The target was a CTP pyrophosphohydrolase from Rhodobacterales: MAYRARPGAYAVLMRDGRILLTRQVTPDADELQLPGGGIERGEQLRPALIREVREETGYTCSVGRRLGAFRQFTWMPDYGFHAEKLCHVYLGRPGLCLGPATEAGHRAVWLRPEAAVSRIASPGSRRLLAAFLAGGR

The starting binder was a nanobody: ELQLVESGGGLVQAGGSLTVSCAASGDTSGIRVIGWSRQAPGKERELVAEIFSDGDLNYADTVKGRFTISRDNAKNTLYLQMNSLKPEDTAMYYCAASDKRNGITNYHWGQGTQVTVSG

Here is the predicted structure of the unmutated complex.
Amino acid sequence: MAYRARPGAYAVLMRDGRILLTRQVTPDADELQLPGGGIERGEQLRPALIREVREETGYTCSVGRRLGAFRQFTWMPDYGFHAEKLCHVYLGRPGLCLGPATEAGHRAVWLRPEAAVSRIASPGSRRLLAAFLAGGR
Amino acid sequence: ELQLVESGGGLVQAGGSLTVSCAASGDTSGIRVIGWSRQAPGKERELVAEIFSDGDLNYADTVKGRFTISRDNAKNTLYLQMNSLKPEDTAMYYCAASDKRNGITNYHWGQGTQVTVSG
């Protein structure tokens, strides 16, 4: 059994035929992701997801049903090993924008579904998004 | 151009009630979400309540059961009924909307109306 990180929650947020993503820029990368992240100690999944969406995009949201989950192996540079992270993906509704993203290096981006599927960096997120778009509401 | 004008703020004793209003004018056809945010001094702006285009509502946990958002589409007016007010509800209250124009998503805020709750 691989060493485990805390689980994560991510959202598929659609409005007017577009999907809200976060663009994360670091010195080494420029990636598009579903908004979300790891759950902090003591948090419930849905409140944590609402907080992460706000931090990474500036948007409020309401969280609906779970679309699925996938496993991701994350390098832990401070500890020198990979950890397994269970990533839950939810359908949600984006609400008001309260301002820019407050998490450093993040910016909200709206893309058409086809572009989102092709450009999201996480393979698990891409698979679940593609499955949702192909089979459901 | 969409314009949002808030009114109805004031000084209220703790435990009291107040209704704030937002008059929307100009091009309202593109609004996808309309609602209220608030900002206390030295704090981040936070959601109070919002109405989605299909009529669904979303409230911040801190106001559930005490505040009610509503709108009158004939008058293009949004309301926030605030009951059981607490000193921590003291803030500038902003009517807010998100719309989409010419392929660009925009968001709008009014000038705000001050609500002060004294203990």

The site consisted mostly of strands and loops. The target's stretch from Arg93 to Cys97 ran through it, with Tyr59 to Ser62, Arg15, Asp16 and Trp110 nearby. The nanobody met this surface with all three binding loops, CDR1, CDR2 and CDR3, and with framework residue Leu47. Residues are numbered sequentially along each chain, without an antibody numbering scheme.

All structures and binding changes here were computed, and none was measured. Each design added one mutation to the running best.

## Design 1: Val33 to Leu

Predicted affinity following Val33 to Leu turned out far lower. In CDR1, valine had rested against the target's Gly95 and Leu96, and with leucine the binder could not be placed reliably. Both side chains are hydrophobic, so leucine's extra reach may have crowded a close fit.

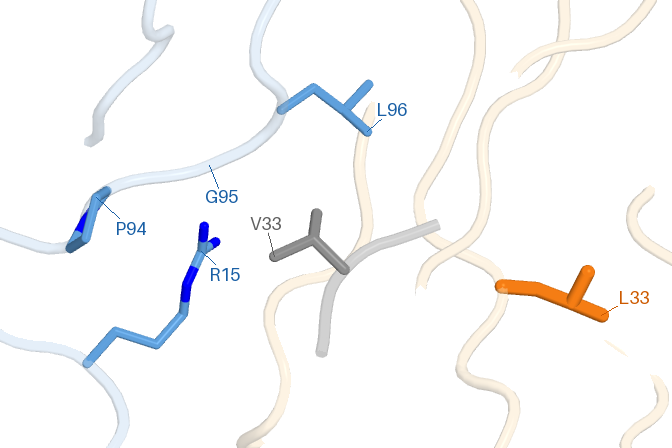
Val33 to Leu on the earlier pose, with the old side chain gray, the new one orange, and target Arg15, Pro94, Gly95 and Leu96 blue. These views use one predicted model apiece and draw its polar contacts as dashes; the text counts only contacts that most of the models share.

## Design 2: Phe52 to Ser

Computed against the running best, Phe52 to Ser was strongly negative for binding. This CDR2 ring had lain against the target's Arg93 and Gly95, and the serine variant had no dependable pose. Glycine leaves backbone exposed for a flat ring to cover, and serine was probably too small for the job.

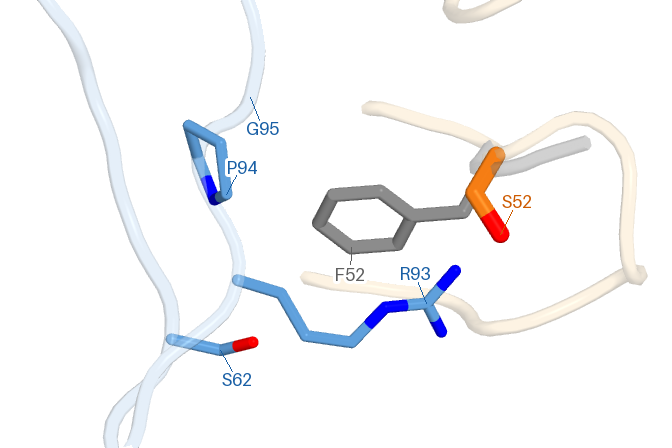
Phe52 to Ser on the earlier pose, beside target Ser62, Arg93, Pro94 and Gly95.

## Design 3: Glu50 to Asp

With Glu50 to Asp, the modelled association seemed to deteriorate sharply. The CDR2 glutamate had hydrogen-bonded to the target's Thr60 and the backbone of Leu96, while also leaning on Leu96. No convincing complex emerged with aspartate, which kept the charge but, one carbon shorter, may have failed to reach both partners.

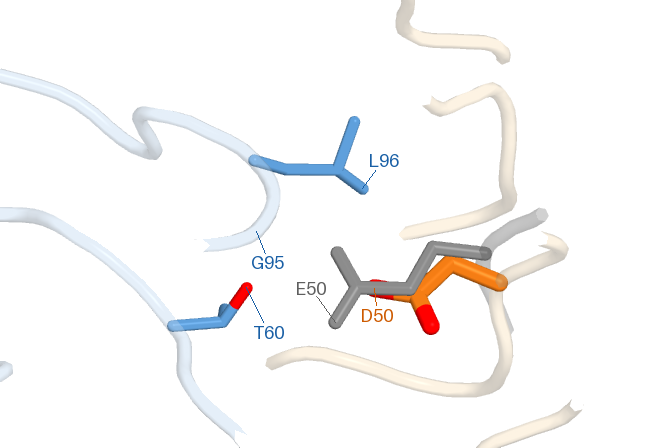
Glu50 to Asp, with target Thr60, Gly95 and Leu96.

## Design 4: Phe52 to Asp

Under Phe52 to Asp, predicted affinity moved steeply downward, and the binder's placement became uncertain. An acid beside the target's Arg93 might look attractive, but any charge benefit apparently could not replace the ring's broad contact with Arg93 and Gly95.

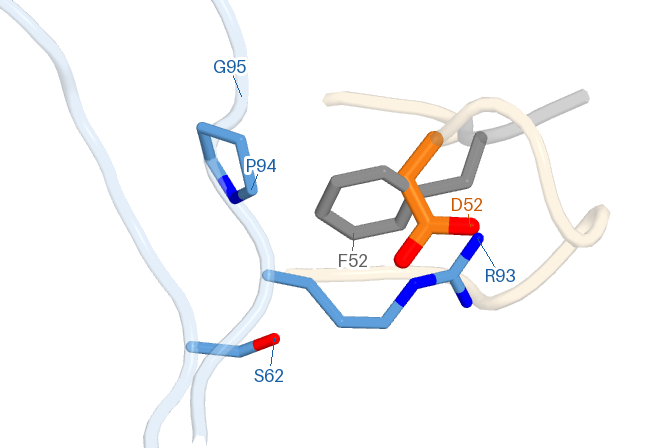
Phe52 to Asp on the earlier pose, near target Ser62, Arg93, Pro94 and Gly95.

## Design 5: Gly35 to Tyr

After Gly35 to Tyr, computed affinity came out much lower. The CDR1 glycine had only grazed the target's Leu96, and tyrosine left the binder without a trustworthy pose. Light contact does not guarantee spare room, and the bulky ring probably had nowhere to go.

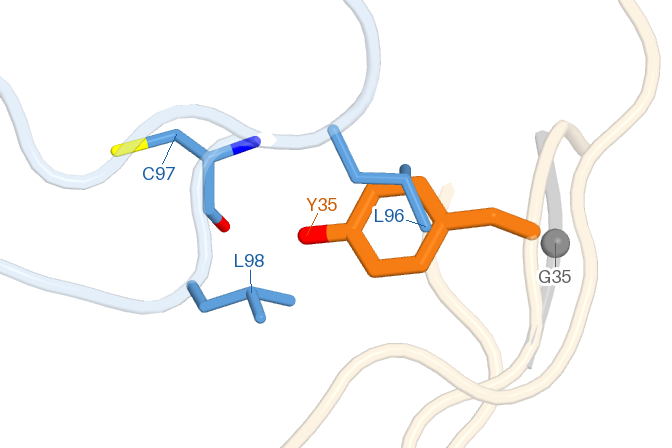
Gly35 to Tyr on the earlier pose, with target Leu96, Cys97 and Leu98.

## Design 6: Glu50 to Val

Compared with the running best, Glu50 to Val was heavily unfavorable for predicted binding. No reliable pose remained, and valine's side chain cannot form glutamate's hydrogen bonds to the target's Thr60 and Leu96. Together with the aspartate result, this suggested that position 50 needed both length and a polar tip.

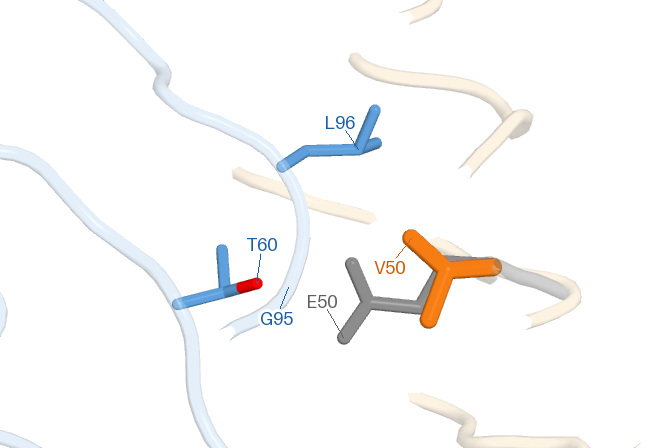
Glu50 to Val on the earlier pose, beside target Thr60, Gly95 and Leu96.

## Design 7: Phe52 to Tyr

With Phe52 to Tyr, the modelled association seemed to improve, and this design replaced the start as the running best. The ring still covered the target's Arg93 and Gly95, and the tyrosine now also touched Pro94 and hydrogen-bonded to the backbone of Arg93. Nearby, the binder's Asn58 gained a hydrogen bond to the backbone of target Cys61. The likely advantage was a hydroxyl that added a polar anchor while preserving the aromatic contact.

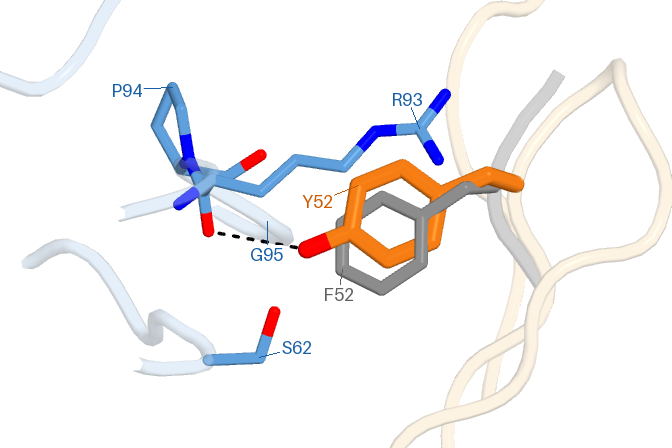
Phe52 to Tyr, with target Ser62, Arg93, Pro94 and Gly95.

## Design 8: Ser98 to Val

Under Ser98 to Val, predicted affinity hardly moved. This CDR3 position traded a hydrogen bond to the target's Arg15 for hydrophobic contact with Leu96, while the binder's Tyr107 gained packing and a hydrogen bond with target Tyr59. The gains and the loss may have roughly cancelled. The running best kept its serine.

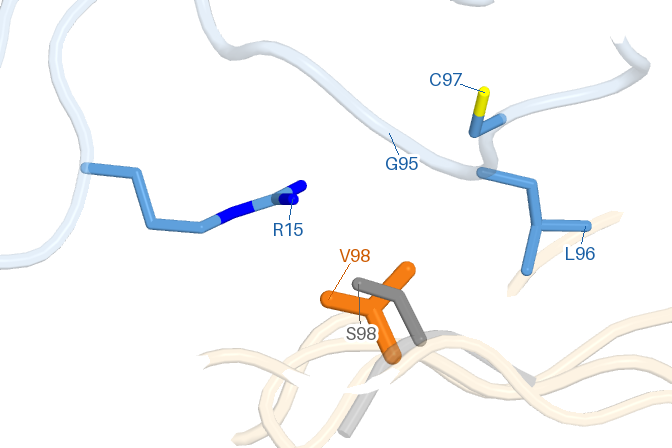
Ser98 to Val, with target Arg15, Gly95, Leu96 and Cys97.

## Design 9: Asp56 to Glu

Expected affinity following Asp56 to Glu turned out far lower. The CDR2 aspartate had formed a salt bridge with the target's Arg93, whereas the glutamate variant gave no clear binding arrangement. Since the charge was unchanged, the longer side chain may have put the acid out of position.

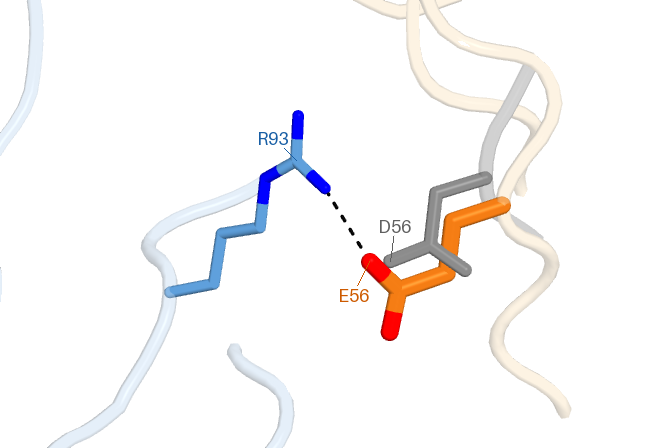
Asp56 to Glu, beside target Arg93.

## Design 10: Asn102 to Tyr

Computed against the running best, Asn102 to Tyr was negative for binding. Neither residue made lasting contact with the target from this spot in CDR3, so the contacts did not explain the decline.

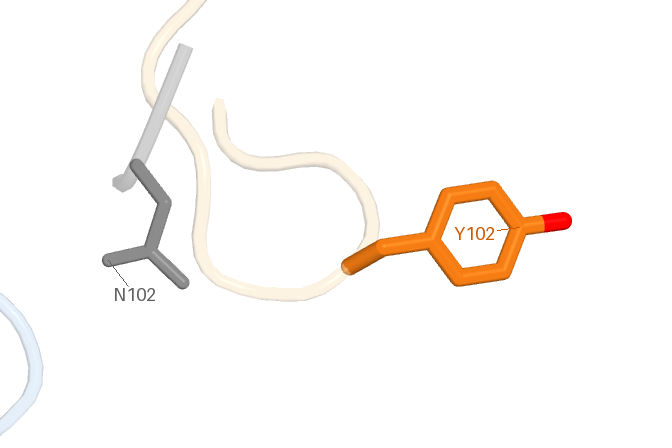
Asn102 to Tyr, with the old binder laid onto the new pose and no target residue close enough to draw.

## Design 11: Tyr52 to Thr

With Tyr52 to Thr, the predicted association appeared to weaken greatly, leaving the pose unresolved. Tyrosine had spanned the target's Arg93, Pro94 and Gly95 and bonded to the Arg93 backbone. Threonine also carries a hydroxyl, but presumably offered neither the ring's surface nor its reach.

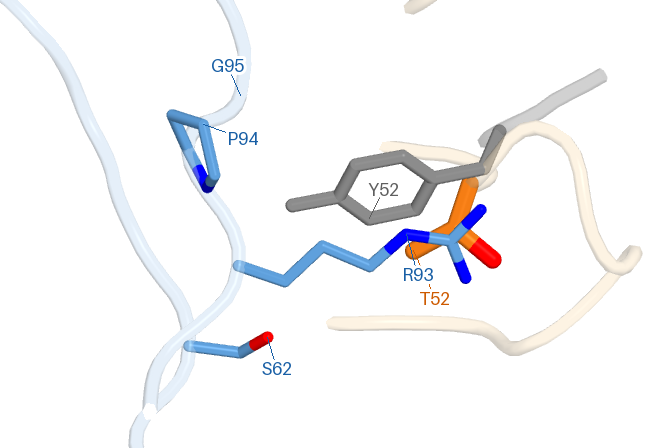
Tyr52 to Thr on the earlier pose, near target Ser62, Arg93, Pro94 and Gly95.

## Design 12: Asp54 to Tyr

Under Asp54 to Tyr, modelled affinity fell a long way. Like Asp56, this CDR2 aspartate had formed a salt bridge with the target's Arg93. Tyrosine found no consistent partner, and the binder shifted on the target, suggesting that the charge pair had helped hold it in place.

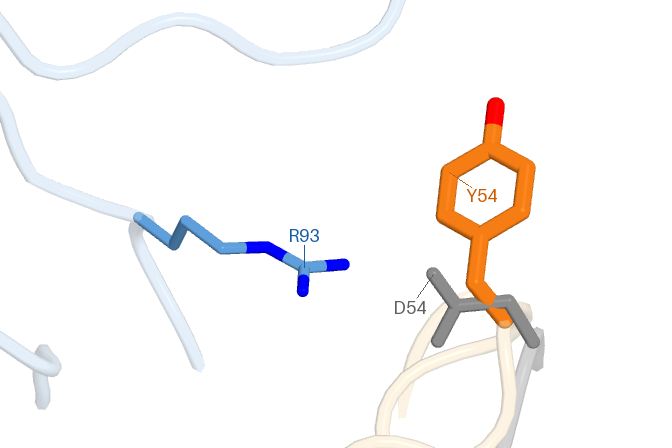
Asp54 to Tyr, beside target Arg93.

## Design 13: Arg32 to Lys

Predicted affinity after Arg32 to Lys came out lower. Lysine preserved this CDR1 position's salt bridge with the target's Asp16, but elsewhere the binder's Lys100 now sat close to target Arg18. Repulsion between those two positive charges may have contributed to the loss.

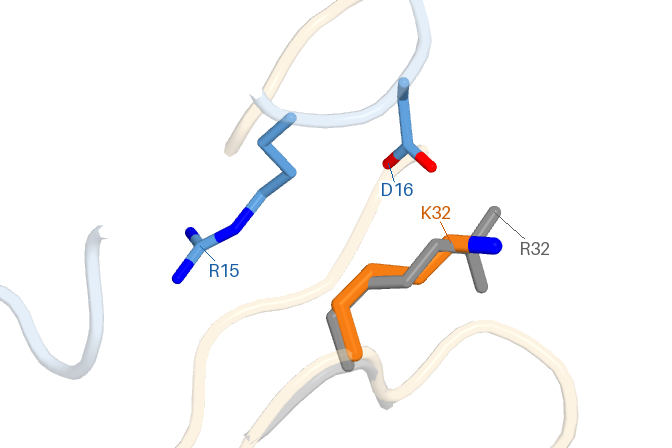
Arg32 to Lys, with target Arg15 and Asp16.

## Design 14: Ser98 to Gly

Set against the running best, Ser98 to Gly was strongly negative for computed binding. Serine had hydrogen-bonded to the target's Arg15, and the glycine variant could not be positioned with any certainty. Valine had given up the same bond at no clear cost, so a likelier explanation was that having no side chain left a gap or made CDR3 too flexible.

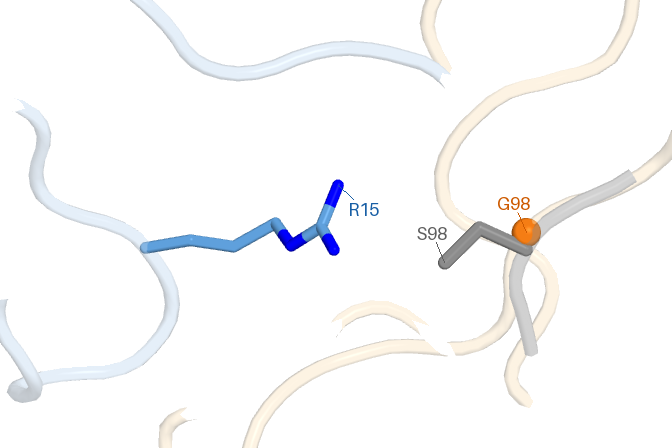
Ser98 to Gly on the earlier pose, beside target Arg15.

## Design 15: Tyr52 to Leu

With Tyr52 to Leu, the modelled association seemed to deteriorate badly. Tyrosine's backbone hydrogen bond and its contacts along the target's Arg93 to Gly95 gave way to an uncertain pose. Phenylalanine had managed without a hydroxyl, so leucine's trouble was probably its branched shape, a poor substitute for a flat ring.

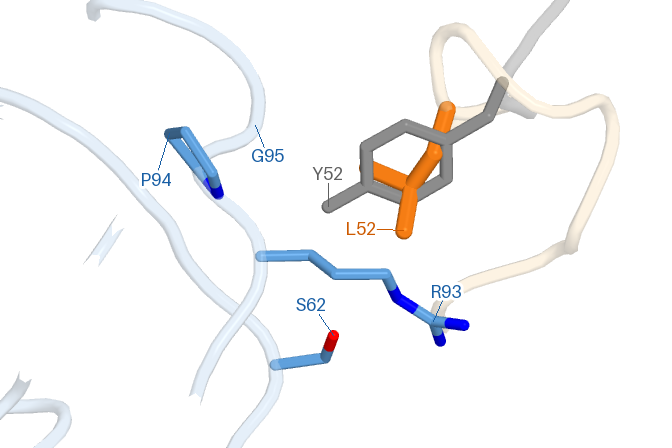
Tyr52 to Leu, with target Ser62, Arg93, Pro94 and Gly95.

## Design 16: Lys100 to Glu

Under Lys100 to Glu, predicted affinity moved upward, making this the running best. The CDR3 lysine had lacked a stable partner. Glutamate formed a salt bridge with the target's Arg15, hydrogen-bonded to Tyr59, and settled against Tyr59 and Trp110. Elsewhere, the binder's Arg32 came to rest on target Arg15, and its Tyr52 added a hydrogen bond to target Ser62. Reversing the charge plausibly suited a patch bearing both Arg15 and Arg18.

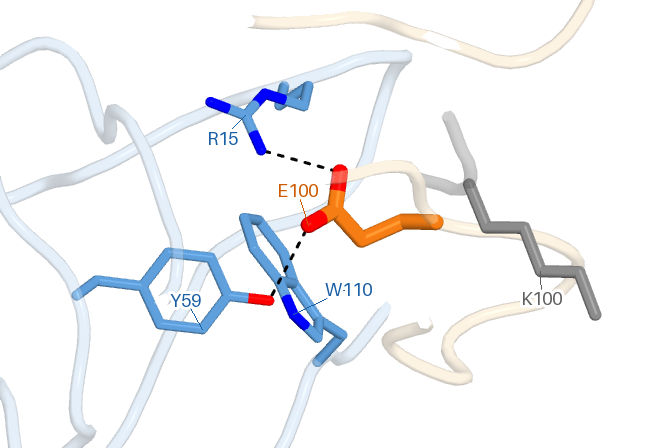
Lys100 to Glu, with target Arg15, Tyr59 and Trp110.

## What the predictions favored

The best design overall carried Phe52 to Tyr and Lys100 to Glu, and its predicted binding was far better than that of the start: ELQLVESGGGLVQAGGSLTVSCAASGDTSGIRVIGWSRQAPGKERELVAEIYSDGDLNYADTVKGRFTISRDNAKNTLYLQMNSLKPEDTAMYYCAASDERNGITNYHWGQGTQVTVSG

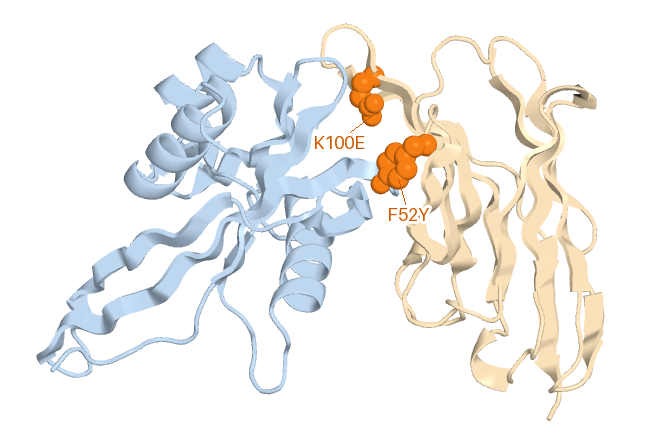
The whole final complex, with the target pale blue, the binder pale orange, and the binder's Tyr52 and Glu100 side chains as orange spheres.

The predictions favored a CDR2 closely matched to the target's Arg93 to Leu96 stretch. That meant an aromatic ring at binder position 52, preferably tyrosine, aspartates at 54 and 56 to pair with Arg93, and glutamate at 50 to reach Thr60 and the Leu96 backbone.

In CDR1, they preferred arginine at 32 opposite the target's Asp16, with compact Val33 and Gly35 beside target Leu96. In CDR3, they favored an acid at 100 facing the target's Arg15, Tyr59 and Trp110, and accepted serine or valine at 98.

The binder changes to avoid were losing the ring at 52, adding bulk at 33 or 35, and placing glycine at 98 or tyrosine at 54 or 102. Even conservative swaps deserved caution: one carbon more or less at 33, 50 or 56 brought a large predicted loss, so this target appeared to demand matching length and shape as well as matching charge.